The surface our binder covers runs across helices, strands and loops, and mixes hydrophobic side chains with acidic ones. It belongs to a nucleotidyltransferase domain-containing protein from Mucilaginibacter.

Here is the target: MDAIVADNLEEIKLLMQKHGVVKASLFGSAAKDTMTAESDVDFLVNFDSGLSIAEYGDNYFELIYALENLLQREVEIIAEKTLSNPYLIESINNSKVSLL

And here is the starting nanobody: DVQLVESGGGSVQAGGSLRLSCAASGKYVSKYRMGWFRQAPGKEREGVAAGSRNGRFTYYADSVKGRFTVSLDNAENTVYLQMNSLKPEDTALYYCAAAFSIFGDNDEEDLYVYWGQGTQVTVSS

Folding the sequences together gives this model.
Amino acid sequence: MDAIVADNLEEIKLLMQKHGVVKASLFGSAAKDTMTAESDVDFLVNFDSGLSIAEYGDNYFELIYALENLLQREVEIIAEKTLSNPYLIESINNSKVSLL
Amino acid sequence: DVQLVESGGGSVQAGGSLRLSCAASGKYVSKYRMGWFRQAPGKEREGVAAGSRNGRFTYYADSVKGRFTVSLDNAENTVYLQMNSLKPEDTALYYCAAAFSIFGDNDEEDLYVYWGQGTQVTVSS
Repeated sequence: MDAIVADNLEEIKLLMQKHGVVKASLFGSAAKDTMTAESDVDFLVNFDSGLSIAEYGDNYFELIYALENLLQREVEIIAEKTLSNPYLIESINNSKVSLL
Repeated sequence: DVQLVESGGGSVQAGGSLRLSCAASGKYVSKYRMGWFRQAPGKEREGVAAGSRNGRFTYYADSVKGRFTVSLDNAENTVYLQMNSLKPEDTALYYCAAAFSIFGDNDEEDLYVYWGQGTQVTVSS
């Protein structure tokens, strides 16, 4: 786990929970300790299933901008239910690190 | 609020080409995935093409693969659909749509929360 995530882990978890995330994992270069200066920080998340469409949208955008401000780099947030490519799913599962 | 404005529809002979544009404006537009749907009279709306903003993932319906190309201008928040080798069965009302968080090749309609008014494409034989 890259230091940028490890050093901010408690605040990342608080932001995730504040914005309706019930499960979260780090994946990609930040999870593999292969980050460069241009790397995004990639999170795989599950939102609370009781959210309305409007609540989901507000939580997604508020969370992504809060994380970008905290980490001072681009963040990708992926809802697990939007994954369909089995090779991508396998790649993420092989490297992901549970955060929440 | 996000607003989507389509343009570029019209009438064309079979075998011809059209380029649709969709300009997006509003809060958080740079964080949306953009896609194209179409609805022919008496048919259900179907996904046509979509692309992630970073270009890593695209989706095309089987009926349009090799003929249609989706592209995105991030600086202008505009998505394009280049439609080549048009057929009469491509005749439909074409909608631009935006989704909160789609990653990969999933093109499920219920993830799209903002929709344009649509632009008519008519292909005569």

Every structure and binding effect we discuss is computed, not measured. Numbering is sequential along each chain, with no antibody scheme. Each variant edits the best design so far, the incumbent, and is compared with it.

## Variant 1

We begin in the binder's CDR1, with K to V at position 31. The starting design has no reliable pose, so the lysine has no known partners. With this edit, affinity will probably decrease. The pose stays uncertain, leaving no contacts to explain why.

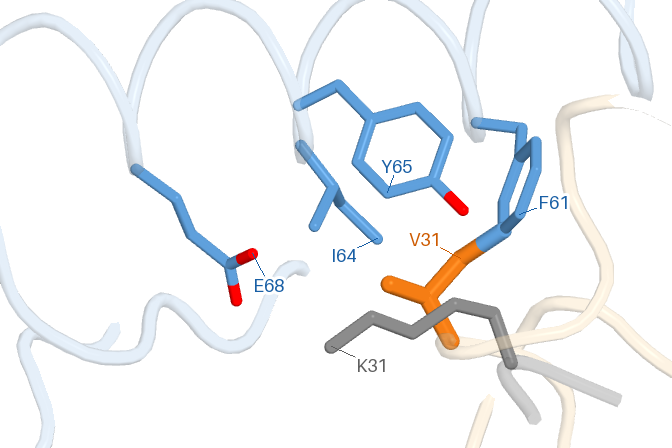
K to V at position 31 near target F61, I64 and E68, with the old side chain gray, the new one orange and target residues blue. Only one of the repeated predictions is pictured each time, with dashes for its possible hydrogen bonds; the text follows the consensus of the predictions, so the two can differ.

## Variant 2

Now CDR3, and F to R at position 103, again with no known partners. Against the target, the arginine form is predicted to perform worse than the incumbent. It cannot be placed reliably either, so the starting design stays.

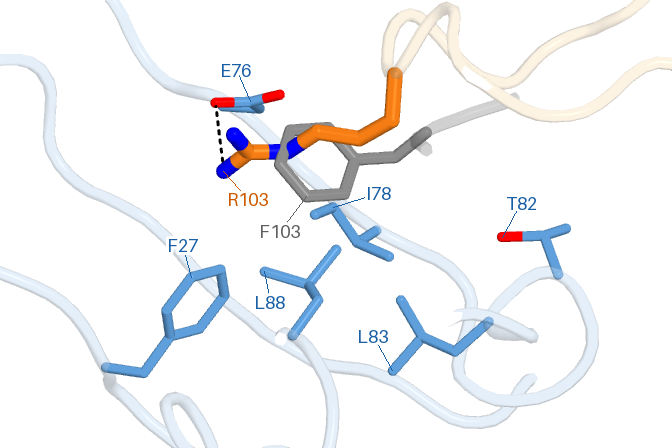
F to R at position 103, near target E76, T82 and L83.

## Variant 3

Three changes are made to the still unplaced binder: S to R at position 52 in CDR2, and I to L at position 102 and F to V at position 103 in CDR3. The predicted outcome is a large improvement, and all three carry forward.

A credible pose appears. R52 forms a salt bridge with target E76. L102 rests against target I53 and Y60, its backbone hydrogen-bonding to A79 and T82, and V103 also meets T82. Charge pairing and a better-fitting loop plausibly help, but no single edit can claim the credit.

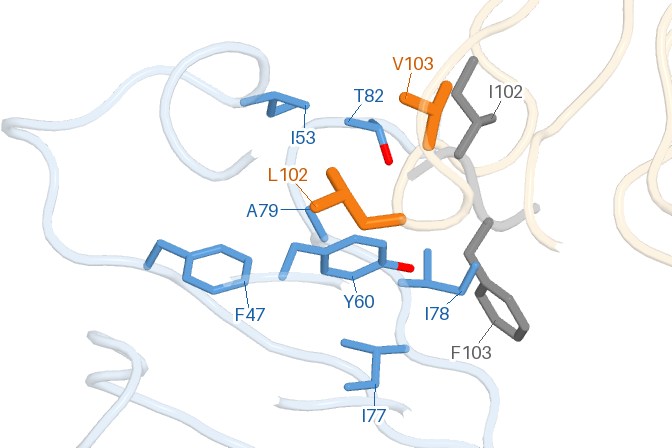
I to L at position 102 and F to V at position 103, with target I53, Y60, A79 and T82.

## Variant 4

Take N to T at position 54, in CDR2, with V to F at position 103. The asparagine hydrogen-bonds to target D40 and E76, and the valine touches T82. With these edits, affinity will probably fall sharply. T54 only grazes the acids, while F103 still meets T82. Lost hydrogen bonds or added bulk could be responsible.

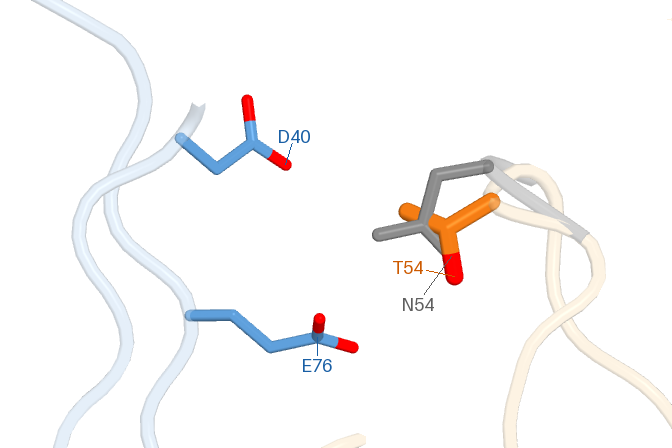
N to T at position 54, with target D40 and E76.

## Variant 5

Here we have F to Y at position 57, L to I at position 102 and D to H at position 105. In CDR2, F57 nestles among target F27, I78, L83 and L88. L102 lies against target I53 and Y60, while D105 hydrogen-bonds to the target backbone at T82, S84 and N85. This form is predicted to perform far worse than the incumbent. The pose dissolves, and with three sites disturbed we cannot assign blame.

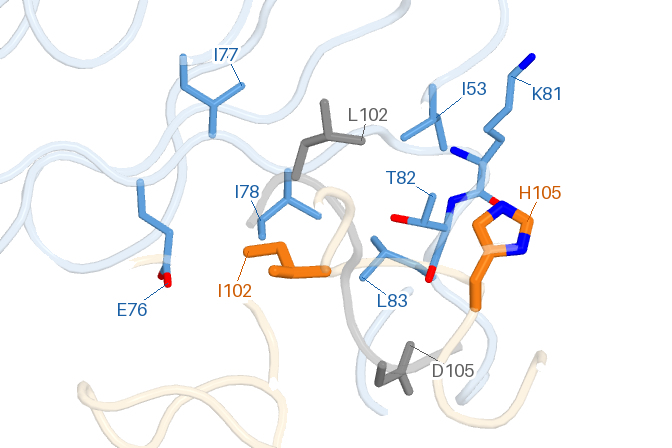
L to I at position 102 and D to H at position 105, near target I53, T82 and L83.

## Variant 6

Two changes are made in CDR3: L to E at position 102, which contacts target I53 and Y60, and L to A at position 111, which just brushes I53. The computed outcome is a steep decline, with no dependable pose. Burying a charge among hydrophobic groups is a likely cost, though the alanine may contribute.

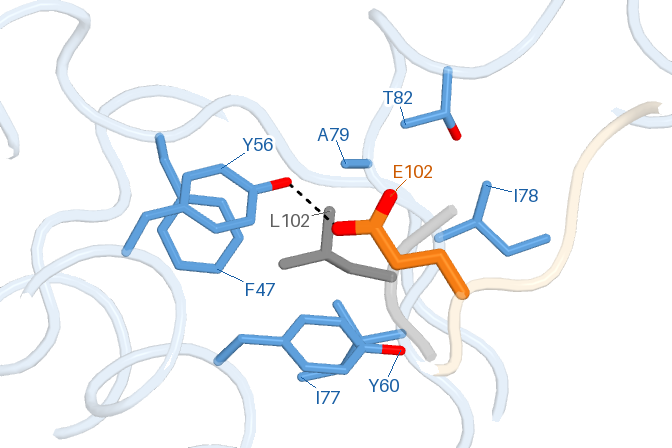
L to E at position 102, near target Y56, Y60 and I77.

## Variant 7

Next is V to F at position 103 alone, where valine sits against target T82. With this edit, affinity will probably drop a long way. The binder no longer docks convincingly, suggesting that the ring suits this loop poorly and may account for variant 4.

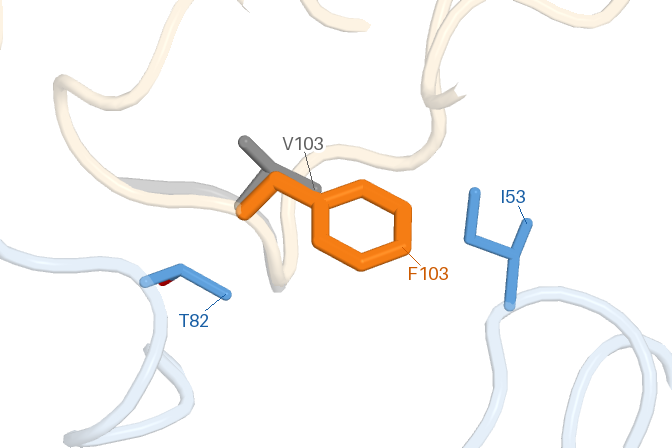
V to F at position 103, with target I53 and T82.

## Variant 8

Consider F to E at position 100 and L to Y at position 111. F100, in CDR3, spreads over target I53, A54, G57, Y60 and F61, while L111 skims I53. This form is expected to perform far worse than the incumbent. No clear pose survives. Glutamate seems a poor cover for a nonpolar helix face, but its effect is not isolated.

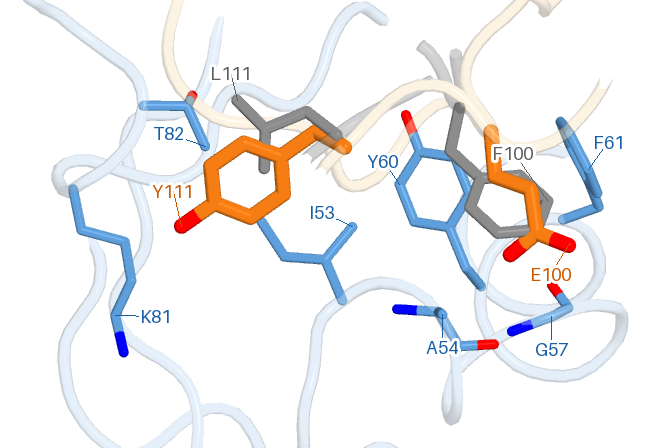
F to E at position 100 and L to Y at position 111, near target I53, Y60 and F61.

## Variant 9

One change is made: F to S at position 57, the ring lying among target F27, I78, L83 and L88. The predicted outcome is a large decline. The pose becomes unreliable, presumably because small, polar serine leaves that greasy patch uncovered.

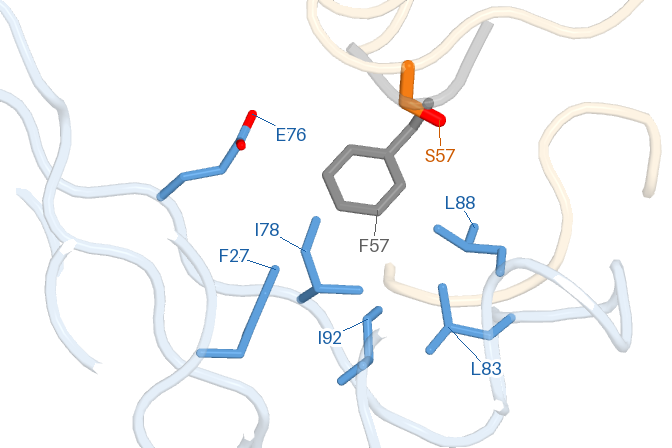
F to S at position 57, near target F27, I78, L83 and L88.

## Variant 10

Now N to T at position 54 alone, replacing the hydrogen-bond partner of target D40 and E76. With this edit, affinity will probably increase, and it joins the incumbent. Threonine makes only glancing contact with those acids, so the contacts do not explain the gain. The asparagine's bonds look dispensable, which points to F103 as the trouble in variant 4.

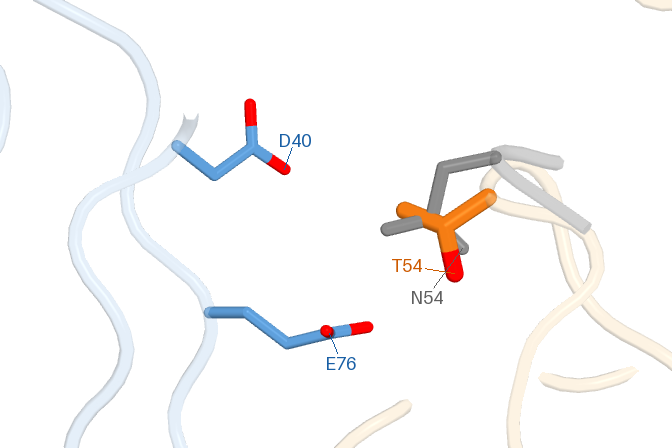
N to T at position 54, beside target D40 and E76.

## Variant 11

We try T to N at position 54, L to F at position 102 and V to F at position 103. T54 lightly touches target D40 and E76, L102 now meets I53, Y56 and Y60, and V103 meets T82. This form is predicted to perform far worse than the incumbent.

N54 bonds to target E76 and F103 touches T82. F102 keeps its backbone bonds but loses target I53 and Y56. Elsewhere, binder F100, D105 and L111 lose their packing on target Y60, L88 and I53, respectively. The adjacent rings may be displacing CDR3.

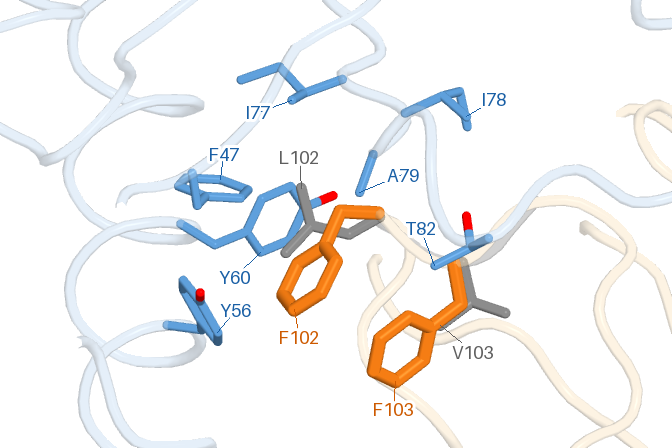
L to F at position 102 and V to F at position 103, with target Y56, Y60 and T82.

## Variant 12

Two changes are made: L to I at position 102, against target I53, Y56 and Y60, and V to F at position 103, against T82. The computed outcome is a decline.

I102 trades target I53 and Y56 for F47, I77, I78 and A79, and F103 adds I53. But binder D105 loses its backbone bond to target T82, and L111 leaves I53. The pose can accommodate F103 here, yet the new packing apparently fails to repay those losses.

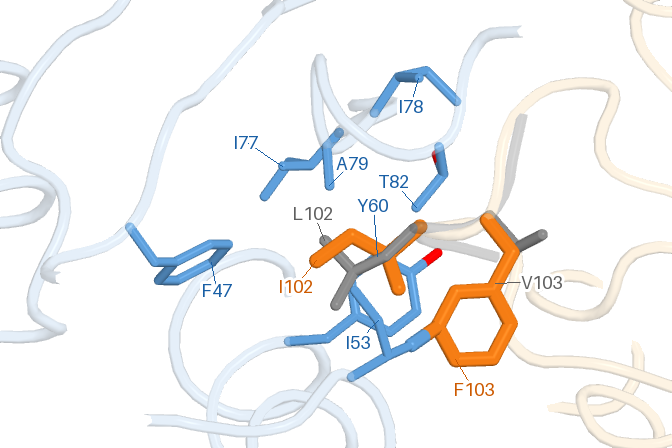
L to I at position 102 and V to F at position 103, with target F47, I53, I77 and T82.

## Variant 13

Next come F to Y at position 57 and D to E at position 105. F57 occupies the hydrophobic patch around target F27, and D105 hydrogen-bonds to target T82, S84 and N85 while touching L83 and L88. With these edits, affinity will probably fall steeply. The pose is lost. A buried hydroxyl or an overlong acid could each be the cause.

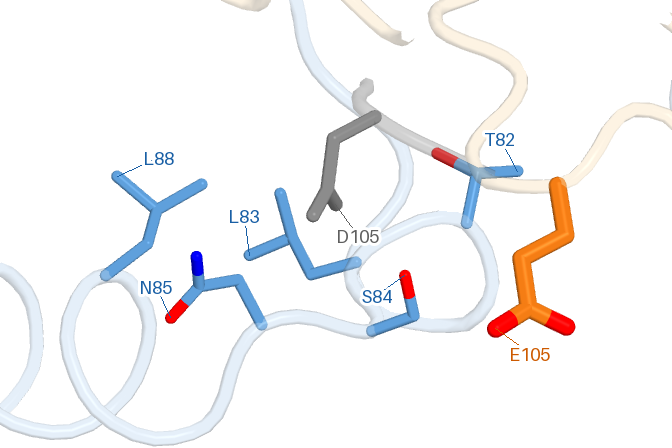
D to E at position 105, near target T82, S84 and N85.

## Variant 14

Take F to I at position 57, again facing target F27, I78, L83 and L88. The isoleucine form is predicted to perform far worse than the incumbent, and cannot be placed with confidence. Hydrophobicity alone seems insufficient, so the ring's size and flat shape likely matter.

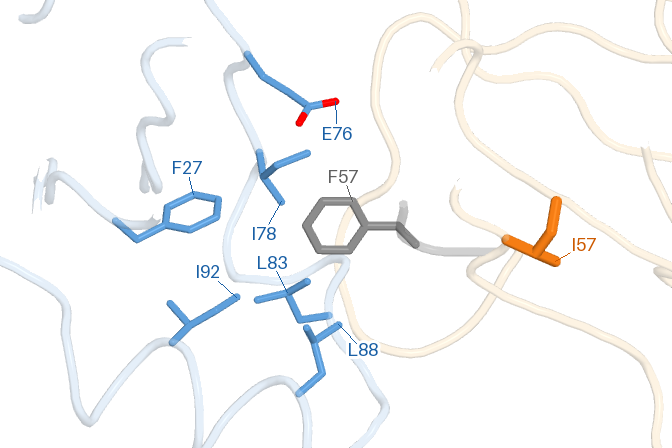
F to I at position 57, near target F27, I78, L83 and L88.

## Variant 15

Two changes are made in CDR3: F to Y at position 100 and V to L at position 113. F100 now covers target A54, G57, Y60 and F61, and V113 touches A54. The predicted outcome is an improvement, and both carry forward. Y100 keeps those partners and regains target I53, while L113 stays on A54. Slightly larger side chains may cover the helix better, though we cannot divide the credit.

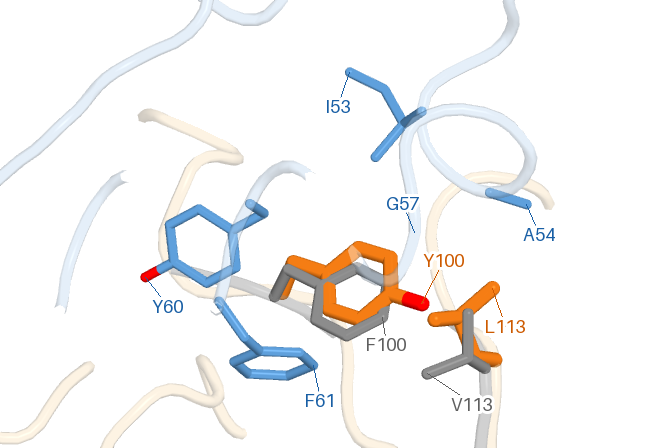
F to Y at position 100 and V to L at position 113, with target I53, A54, Y60 and F61.

## Variant 16

Now L to Y at position 102, where leucine contacts target I53, Y56 and Y60. With this edit, affinity will probably decrease greatly. Y102 keeps the backbone bonds and packs against target Y56, Y60 and A79, but loses I53. Binder K31, T54 and Y100 also lose their packing on target Y60, E76 and I53, respectively. The larger ring seems to shift the wider interface.

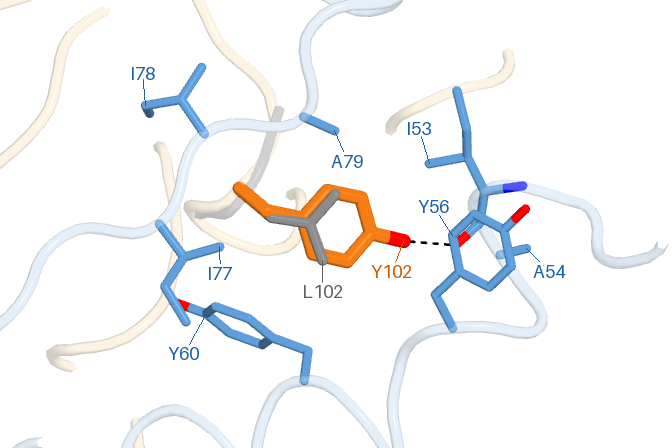
L to Y at position 102, with target I53, Y56, Y60 and A79.

## What the target asks for

The best design overall is variant 15, with a confidently modelled interface and predicted binding far better than the start. It carries R52, T54, Y100, L102, V103 and L113.

Its sequence is: DVQLVESGGGSVQAGGSLRLSCAASGKYVSKYRMGWFRQAPGKEREGVAAGRRTGRFTYYADSVKGRFTVSLDNAENTVYLQMNSLKPEDTALYYCAAAYSLVGDNDEEDLYLYWGQGTQVTVSS

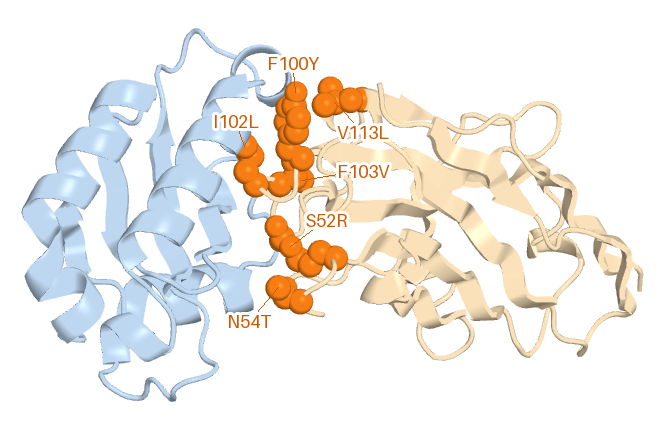
The whole final complex, with the target pale blue, the binder pale orange and side chains that differ from the start as orange spheres.

The predictions favor phenylalanine at binder position 57, on the patch formed by target F27, I78, L83 and L88. They favor an aromatic at 100, with leucine at 113, over the target helix around A54. Leucine at 102 and compact valine at 103 suit the CDR3 stretch whose backbone bonds to target A79 and T82, and aspartate at 105 engages target S84 and N85.

On the acidic side, the model pairs binder R52, R53 and R56 with target D42, E74 and E76, and prefers threonine at 54. In CDR1, K31 pairs with target E68, while Y28 and Y32 rest on target F61. Of these, R53, R56 and the tyrosines remain untested.

The predictions argue against serine or isoleucine at 57, and against rings at 102 or 103. On weaker evidence from combined edits, they also discourage tyrosine at 57, acids at 100 or 102, and replacing D105.